A patch of exposed leucines and aromatic rings, interspersed with charged side chains and carried largely on loops, poses an awkward chemical problem. A binder has to cover the greasy parts without stranding the charges away from water. The patch in question belonged to a RES domain-containing protein from Terriglobia, and the binder was a helical miniprotein of 68 residues.

Target sequence: MRRALTYIVVAALCTPLMAAERRSWSKLRYVGGTIPAKASRYDWNTELTANPDSIVVVIAPAVVFTPQQTVRIKPSQVTSLSVDEAAWRRVGEVKGAQLPAKTPALFGLLKDRGFIGIVYRTDDGKPAAMLLESLFTRRILAVLKELTGKTVETSP

Starting binder: GILELMQAMLDDWAIQLDKHGKIIEEAKDEEEDPDEWKEVVQKTKNSVKDYQDFAKLYEAVKAYYESQ

Modelled complex:
């Protein structure tokens, strides 16, 4: 009886930890947006963690003496999710968003990589946005869709 | 001119492909969906082919101007 209760309690306590509510991806690239971070053409220095209460994006310093940027977004603060062409458009529409020139398809440069657009409200209610490049775009968007309840916009 | 622009684009593309290849190797153990990983690999191969085709175009354009 006592040993069986011990195993049940330990299993119950371990189950939430083993279920791992958090999803985390490294090696994303911050392409642009409203974050005061230098967009990187070459450095995949961004990490996204998608917890039930918080979406945390950490942009490590790209060069010496630049600060790390950490953006924490409640899922309820997200106003839209978008992918690829729609992501470029939606992020670019946000006032103050800075995006590099998108390479025309004619030149074929890196055109088939996945882009994630997150448009959100800051804690003080201002519109904000980030455009991220990822190797695991569909998986990240599936988790973000689940957490935010937003549909992923796919049309430009 | 046009040759300098094309060379700058080739240099940038080569750097990005090298970085992309390194992050693929570093991240391959994180992938749980084999269809998504297959797509990542195929897109990378397509980008390498497009780079090679553009480099051939650059060499042809360069040879034309050098013959003038």
């Amino acid at each position: 009886m006592r040993r069986a209760l011990t195993y049940i309690v330990v299993a119950a306590l371990c189950t939430p930890l083993m279920a791992a509510e958090r999803r985390s991806w490294s090696k994303l690239r911050y392409v642009g947006g409203t974050i005061p971070a230098k967009a990187s053409r070459y450095d995949w220095n961004t990490e996204l963690t998608a917890n039930p209460d918080s979406i945390v994006v950490v942009i490590a310093p790209a060069v010496v003496f630049t600060p790390q940027q950490t953006v924490r977004i409640k899922p309820s603060q997200v106003t839209s999710l978008s992918v690829d062409e729609a992501a470029w458009r939606r992020v670019g529409e946000v006032k103050g968003a800075q995006l590099p020139a998108k390479t025309p398809a004619l030149f074929g440069l890196l055109k088939d990589r996945g882009f994630i657009g997150i448009v959100y409200r800051t804690d003080d209610g201002k519109p904000a946005a980030m455009l991220l490049e990822s190797l695991f775009t569909r998986r990240i968007l599936a988790v973000l869709k689940e957490l935010t309840g937003k549909t992923v916009e796919t049309s430009p | 001119g046009i040759l300098e622009l094309m060379q700058a684009m080739l240099d940038d593309w080569a750097i990005q492909l090298d970085k992309h290849g390194k992050i693929i190797e570093e991240a391959k153990d994180e992938e749980e969906d084999p269809d998504e990983w297959k797509e990542v690999v195929q897109k990378t191969k397509n980008s390498v082919k497009d780079y090679q085709d553009f480099a051939k175009l650059y060499e042809a354009v360069k040879a034309y101007y050098e013959s003038q």

All structures and binding effects described here were computed, and none was measured. A script chose each set of binder replacements and applied it to the baseline, meaning the best design up to that point.

The first design combined Gln16Arg in helix 1 with Glu30Gly and Glu31Pro in the connecting loop, and predicted affinity fell. Neither it nor the starting binder could be placed reliably on the target, so no contacts explained the difference. The start remained the baseline.

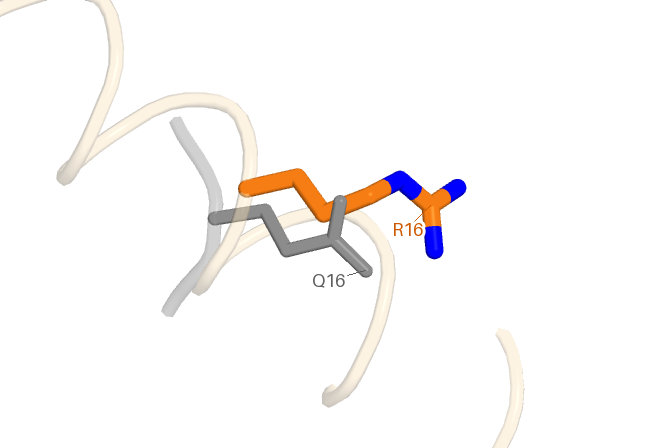
Gln16Arg, with the old binder laid onto the new pose, the old side chain gray and the new one orange; target residues, blue elsewhere, are too distant to appear. Throughout, dashed lines are the polar contacts of just the one model drawn; the description keeps to bonds found in a majority of the models.

With Val48Thr and Tyr65Leu, both in helix 2, predicted affinity rose sharply. The binder now adopted a well-defined pose, yet neither new residue touched the target consistently. The benefit may have been indirect, perhaps through how the helices settled together, and could not be assigned to either replacement alone. Both went into the new baseline.

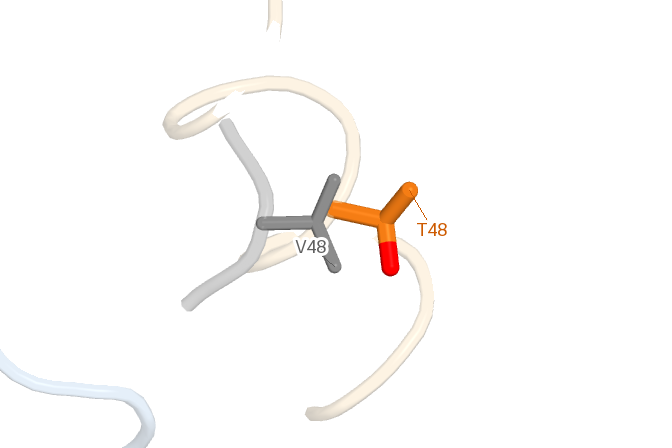
Val48Thr, with no target residue near enough to be drawn.

Next came Glu30Asp and Glu31Asp in the loop and Glu39Arg in helix 2. Predicted affinity fell steeply, and the pose became uncertain. In the baseline, binder Glu30 and Glu39 had formed salt bridges with target Arg22 and Arg138 respectively, while binder Glu31 made a backbone hydrogen bond to target Arg139. Aspartate keeps the charge with less reach, but arginine reverses it, making repulsion from target Arg138 a plausible contributor.

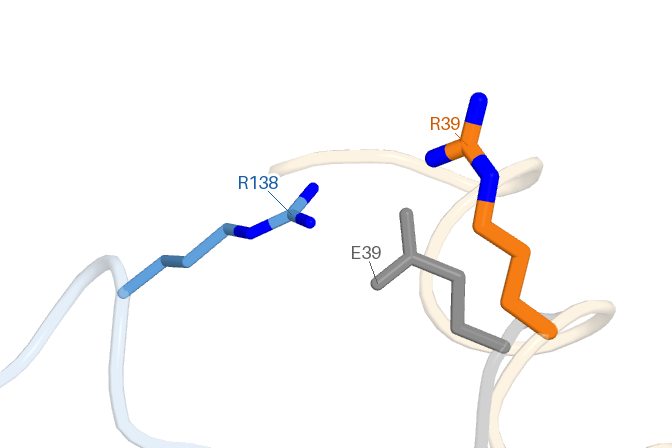
Glu39Arg beside target Arg138, with the variant laid onto the earlier design's pose.

Thr44Phe, Gln52Lys and Ala55Gly, all in helix 2, brought a large fall in predicted affinity. None of these positions had a consistent target contact before or after. Elsewhere, binder Leu17 lost touch with target Leu109, and binder Glu36 lost a hydrogen bond to target Thr137. A bulky ring or a helix-loosening glycine might have shifted the scaffold, though the contacts left the cause open.

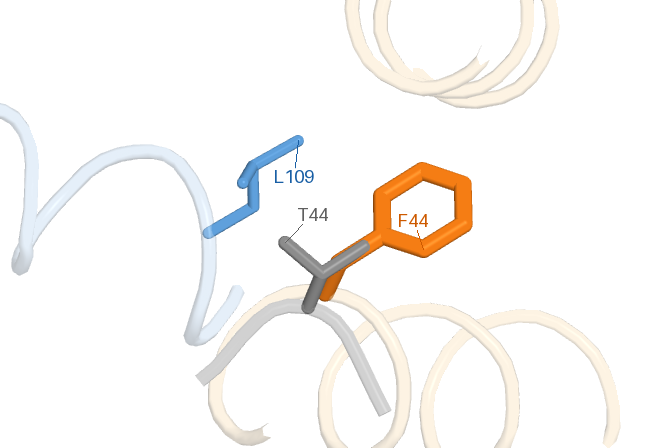
Thr44Phe with target Leu109.

For Asp12Glu in helix 1 with Pro34Leu and Glu36Leu in helix 2, predicted affinity fell far below the baseline, and no dependable pose remained. Binder Asp12 had made a salt bridge with target Arg41 and a hydrogen bond with target Tyr42, whereas binder Pro34 only grazed target Arg139. Binder Glu36 had hydrogen-bonded to the target backbone at Thr137 and Arg138. A leucine side chain cannot make such bonds, and a longer acid at position 12 may also have fitted poorly.

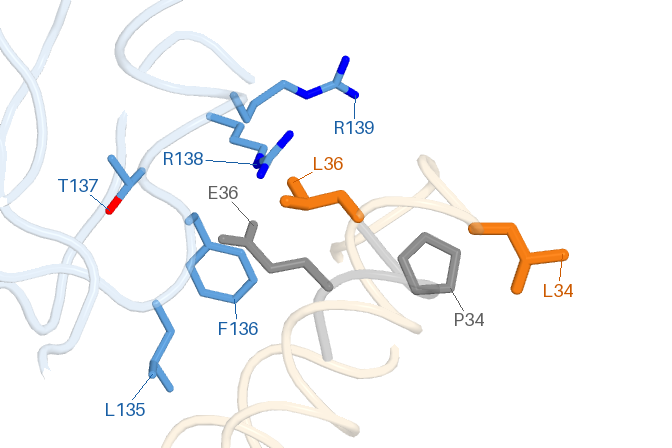
Glu36Leu and Pro34Leu along the target stretch from Leu135 to Arg139.

Lys19Ile and His20Gln in helix 1, joined by Val40Ala in helix 2, lowered predicted affinity greatly. Binder Lys19 had rested against target Trp44, binder His20 against target Trp44, Leu109 and Leu135, and binder Val40 against target Leu135 and Phe136. The variant had no clear placement. Removing a ring and trimming valine probably left this hydrophobic surface less well covered.

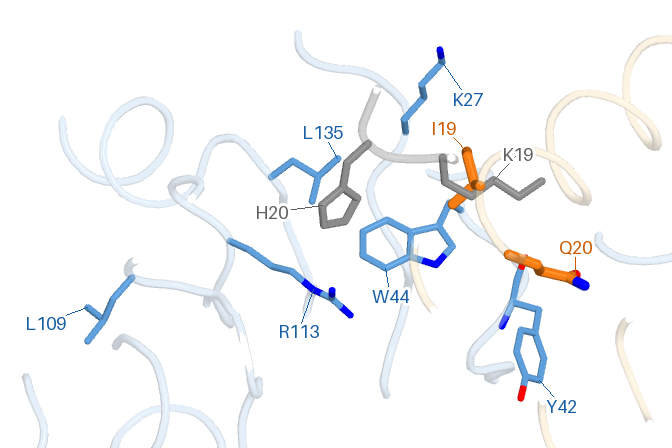
Lys19Ile and His20Gln among target residues including Tyr42, Trp44, Leu109 and Leu135.

Pairing Glu30Gly in the loop with Trp37Leu in helix 2 left predicted affinity essentially unchanged, and the baseline was kept. Leucine still met target Phe136, as tryptophan had. The salt bridge to target Arg22 disappeared, as did the contacts of binder Leu17 and His20 with target Leu109 and a hydrogen bond from binder Glu36 to target Thr137. These interactions therefore looked dispensable, which also made them a weak explanation for the fall in the Thr44Phe design.

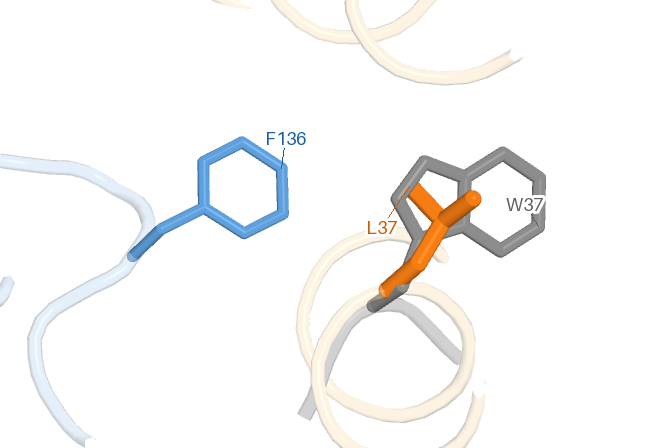
Trp37Leu next to target Phe136.

When Asp29Gly and Glu30Gly in the loop accompanied Ser47Asn in helix 2, predicted affinity rose. Binder Ser47 had touched target Leu109 and hydrogen-bonded to its backbone; asparagine lay against target Leu110 instead. Neither glycine held a target contact, and the bridge to target Arg22 was lost again, along with a bond from binder Glu36 to target Thr137. In exchange, binder Trp13 reached target Leu109 and binder Asp33 reached target Arg138. A more flexible, less acidic loop may have allowed a better fit, although the asparagine could equally have contributed. All three replacements were carried forward.

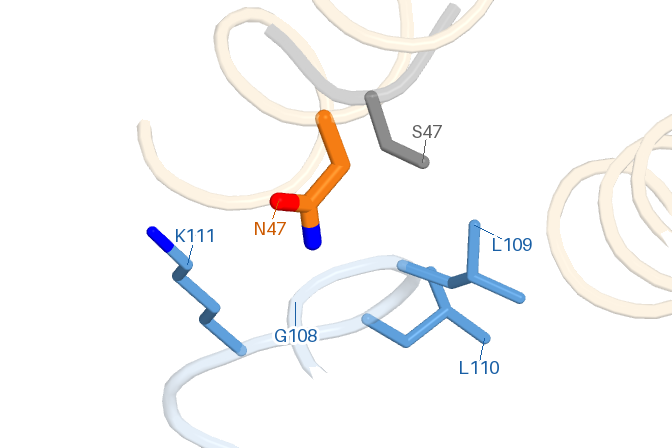
Ser47Asn beside target Gly108, Leu109, Leu110 and Lys111.

On this new baseline, Ile15Phe in helix 1 and Asp33Gln in the loop sent predicted affinity down sharply and left the pose unresolved. Binder Ile15 had leaned on target Tyr42, and binder Asp33 had formed a salt bridge with target Arg138. Neutral glutamine could not preserve that charge pairing, and phenylalanine may have crowded the tyrosine.

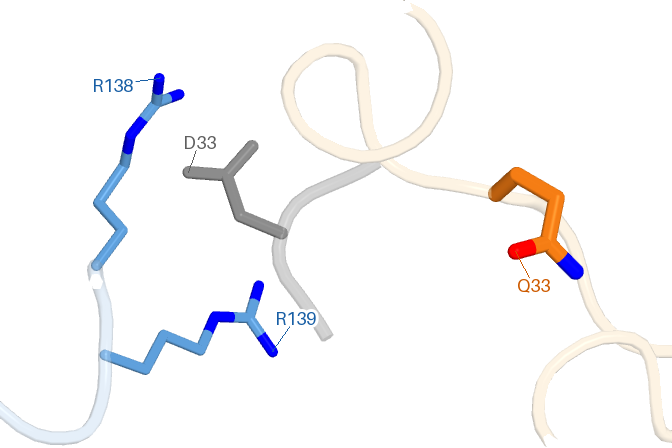
Asp33Gln near target Arg138 and Arg139, with the variant superimposed on the earlier design's pose.

Met9Phe and Glu26Trp, toward opposite ends of helix 1, produced a steep fall in predicted affinity. Binder Met9 had nestled against target Leu106 and Leu109, while binder Glu26 paired with target Lys27. No trustworthy pose emerged. A rigid ring may have suited the leucines less well than flexible methionine, and tryptophan offered the lysine no negative charge.

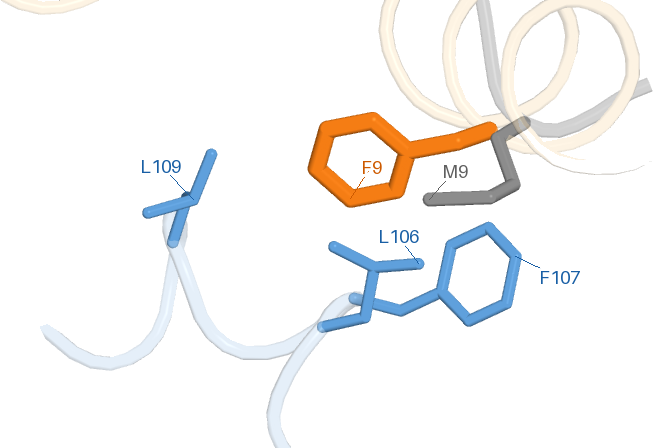
Met9Phe with target Leu106, Phe107 and Leu109.

Another design carried His20Leu in helix 1 and Asp33Lys in the loop. Its predicted affinity fell heavily, and its position on the target was uncertain. Leucine removed the flat ring that had met target Trp44 and Leu135, while lysine put a positive charge where an acid had paired with target Arg138. Either change could have accounted for the loss.

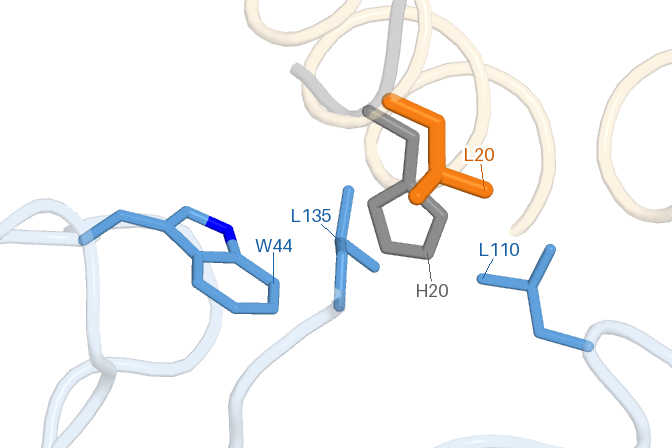
His20Leu with target Trp44, Leu110 and Leu135, the variant laid onto the earlier design's pose.

After Ile23Phe and Ile24Met in helix 1 and Asp35Ser in helix 2, predicted affinity dropped a long way, with no settled pose. Binder Ile24 had only brushed target Leu135 and Phe136, as binder Asp35 had target Arg138. Binder Ile23 was more closely engaged, sitting against target Lys27, Trp44 and Leu135, so crowding by the larger phenylalanine was a reasonable suspicion.

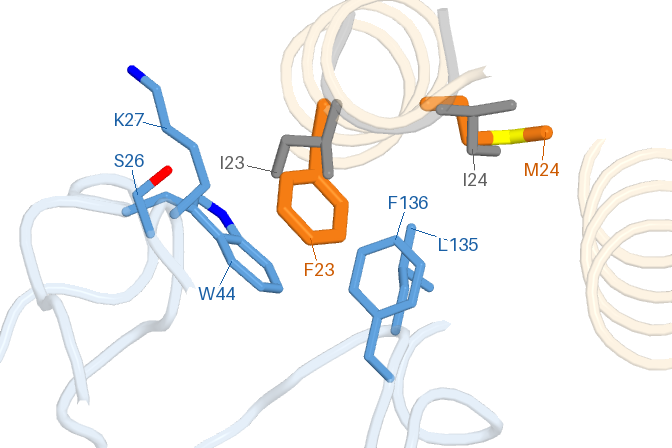
Ile23Phe and Ile24Met near target Ser26, Lys27, Trp44, Leu135 and Phe136.

The helix 2 pair Glu36Gln and Lys43Glu cut predicted affinity severely and left no reliable placement. Glutamine is about the size of glutamate, but its neutral amide would probably accept hydrogen bonds from the backbone of target Thr137 and Arg138 less strongly. Binder Lys43 had lain against target Asp112, where an acid risked repulsion.

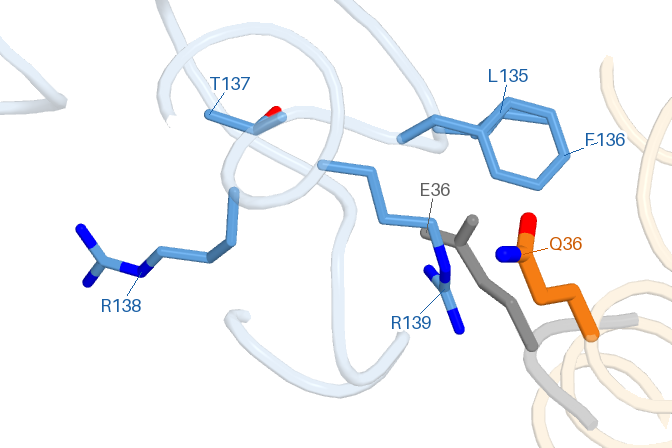
Glu36Gln alongside target Leu135, Phe136, Thr137, Arg138 and Arg139.

His20Tyr in helix 1 was tried with Lys43Asn and Asn47Tyr in helix 2, and predicted affinity fell by a wide margin. Binder Tyr20 kept target Trp44 and Leu135 as neighbours, added target Lys111 and hydrogen-bonded to target Glu133; binder Lys19 also gained target Tyr42. However, binder position 43 traded target Asp112 for a glancing contact with target Arg113, and position 47 moved from target Leu110 to Lys111. In the loop, binder Glu31 lost its bond to target Arg139 and binder Asp33 its close contact with target Arg138. The new interactions apparently did not make up for the disturbed ones.

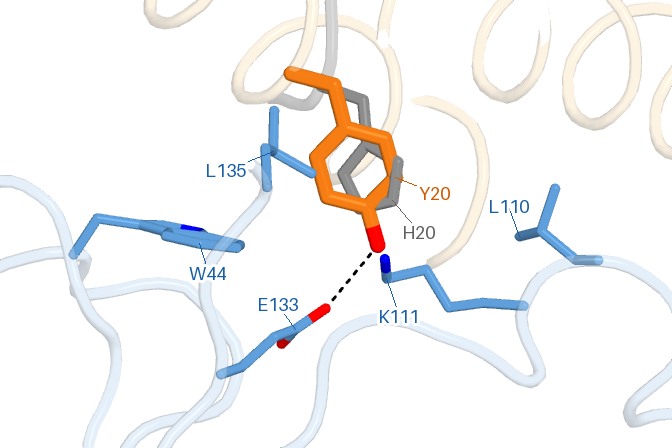
His20Tyr with target Trp44, Leu110, Lys111, Glu133 and Leu135.

With His20Phe in helix 1 and Asp33His in the loop, predicted affinity again fell steeply, and the pose was poorly defined. Phenylalanine retained a ring for target Trp44 and Leu135 but lacked histidine's polar nitrogens, while histidine at position 33 offered target Arg138 no negative charge. Every replacement at these two positions had come with other changes, so their separate costs remained unknown.

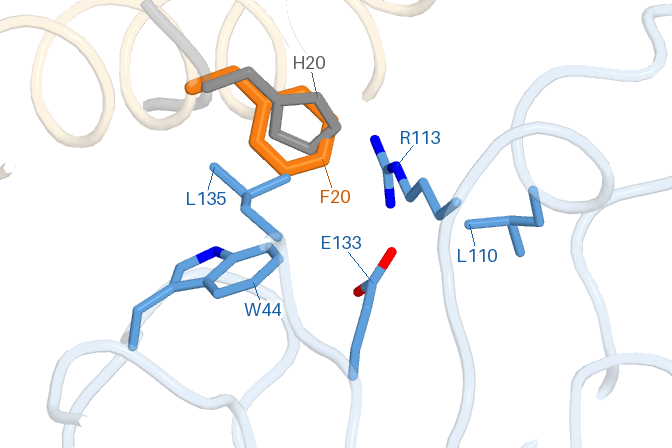
His20Phe among target Trp44, Leu110, Arg113, Glu133 and Leu135.

Ile15Glu and Ile23Lys in helix 1, together with Glu32Ser in the loop, led to a large fall in predicted affinity and no convincing pose. The isoleucines had covered target Tyr42, Trp44 and Leu135, and binder Glu32 had touched target Phe136. Burying charges against those surfaces was probably costly, especially with the new lysine near target Lys27, and serine may have been too short to keep its contact.

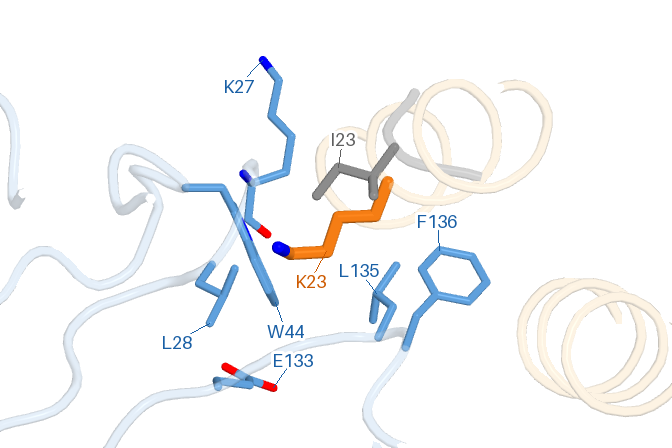
Ile23Lys near target residues including Lys27, Trp44 and Leu135, with the variant laid onto the earlier design's pose.

The best design overall carried Asp29Gly, Glu30Gly, Ser47Asn, Val48Thr and Tyr65Leu. Its predicted affinity was far above that of the start, and its interface was modelled with confidence.

Final binder: GILELMQAMLDDWAIQLDKHGKIIEEAKGGEEDPDEWKEVVQKTKNNTKDYQDFAKLYEAVKAYLESQ

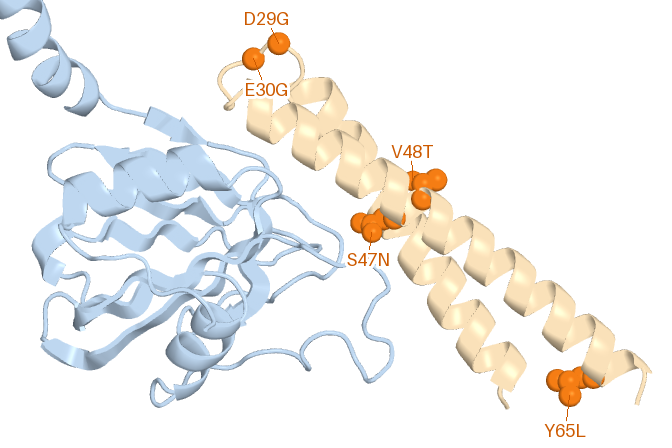
The whole final complex, with the target pale blue, the binder pale orange and side chains that differ from the start shown as orange spheres.

The predictions favored a binder whose first helix covered the target's hydrophobic surface with closely fitted side chains. Binder Met9, Trp13 and Leu17 met the target patch of Leu106, Leu109 and Leu110, while binder Ile15 and Gln16 lay against target Tyr42. Binder Lys19, His20 and Ile23 gathered around target Trp44, and binder Ala27, Trp37 and Val40 around target Phe136, with leucine apparently tolerated at position 37.

Around this core, the favored design placed acids opposite the target's basic residues: binder Asp12 with target Arg41, binder Glu26 with target Lys27, and binder Asp33 and Glu39 with target Arg138. Binder Glu36 held the target backbone, and binder Lys43 sat beside target Asp112. The predictions also preferred the binder's glycines at 29 and 30 together with Asn47, and Thr48 together with Leu65, although only Asn47 touched the target. As far as grouped replacements could show, they argued against neutralizing or reversing the acids facing target Arg138 and Lys27, replacing binder His20, and putting bulky rings or charges in place of binder Ile15 and Ile23.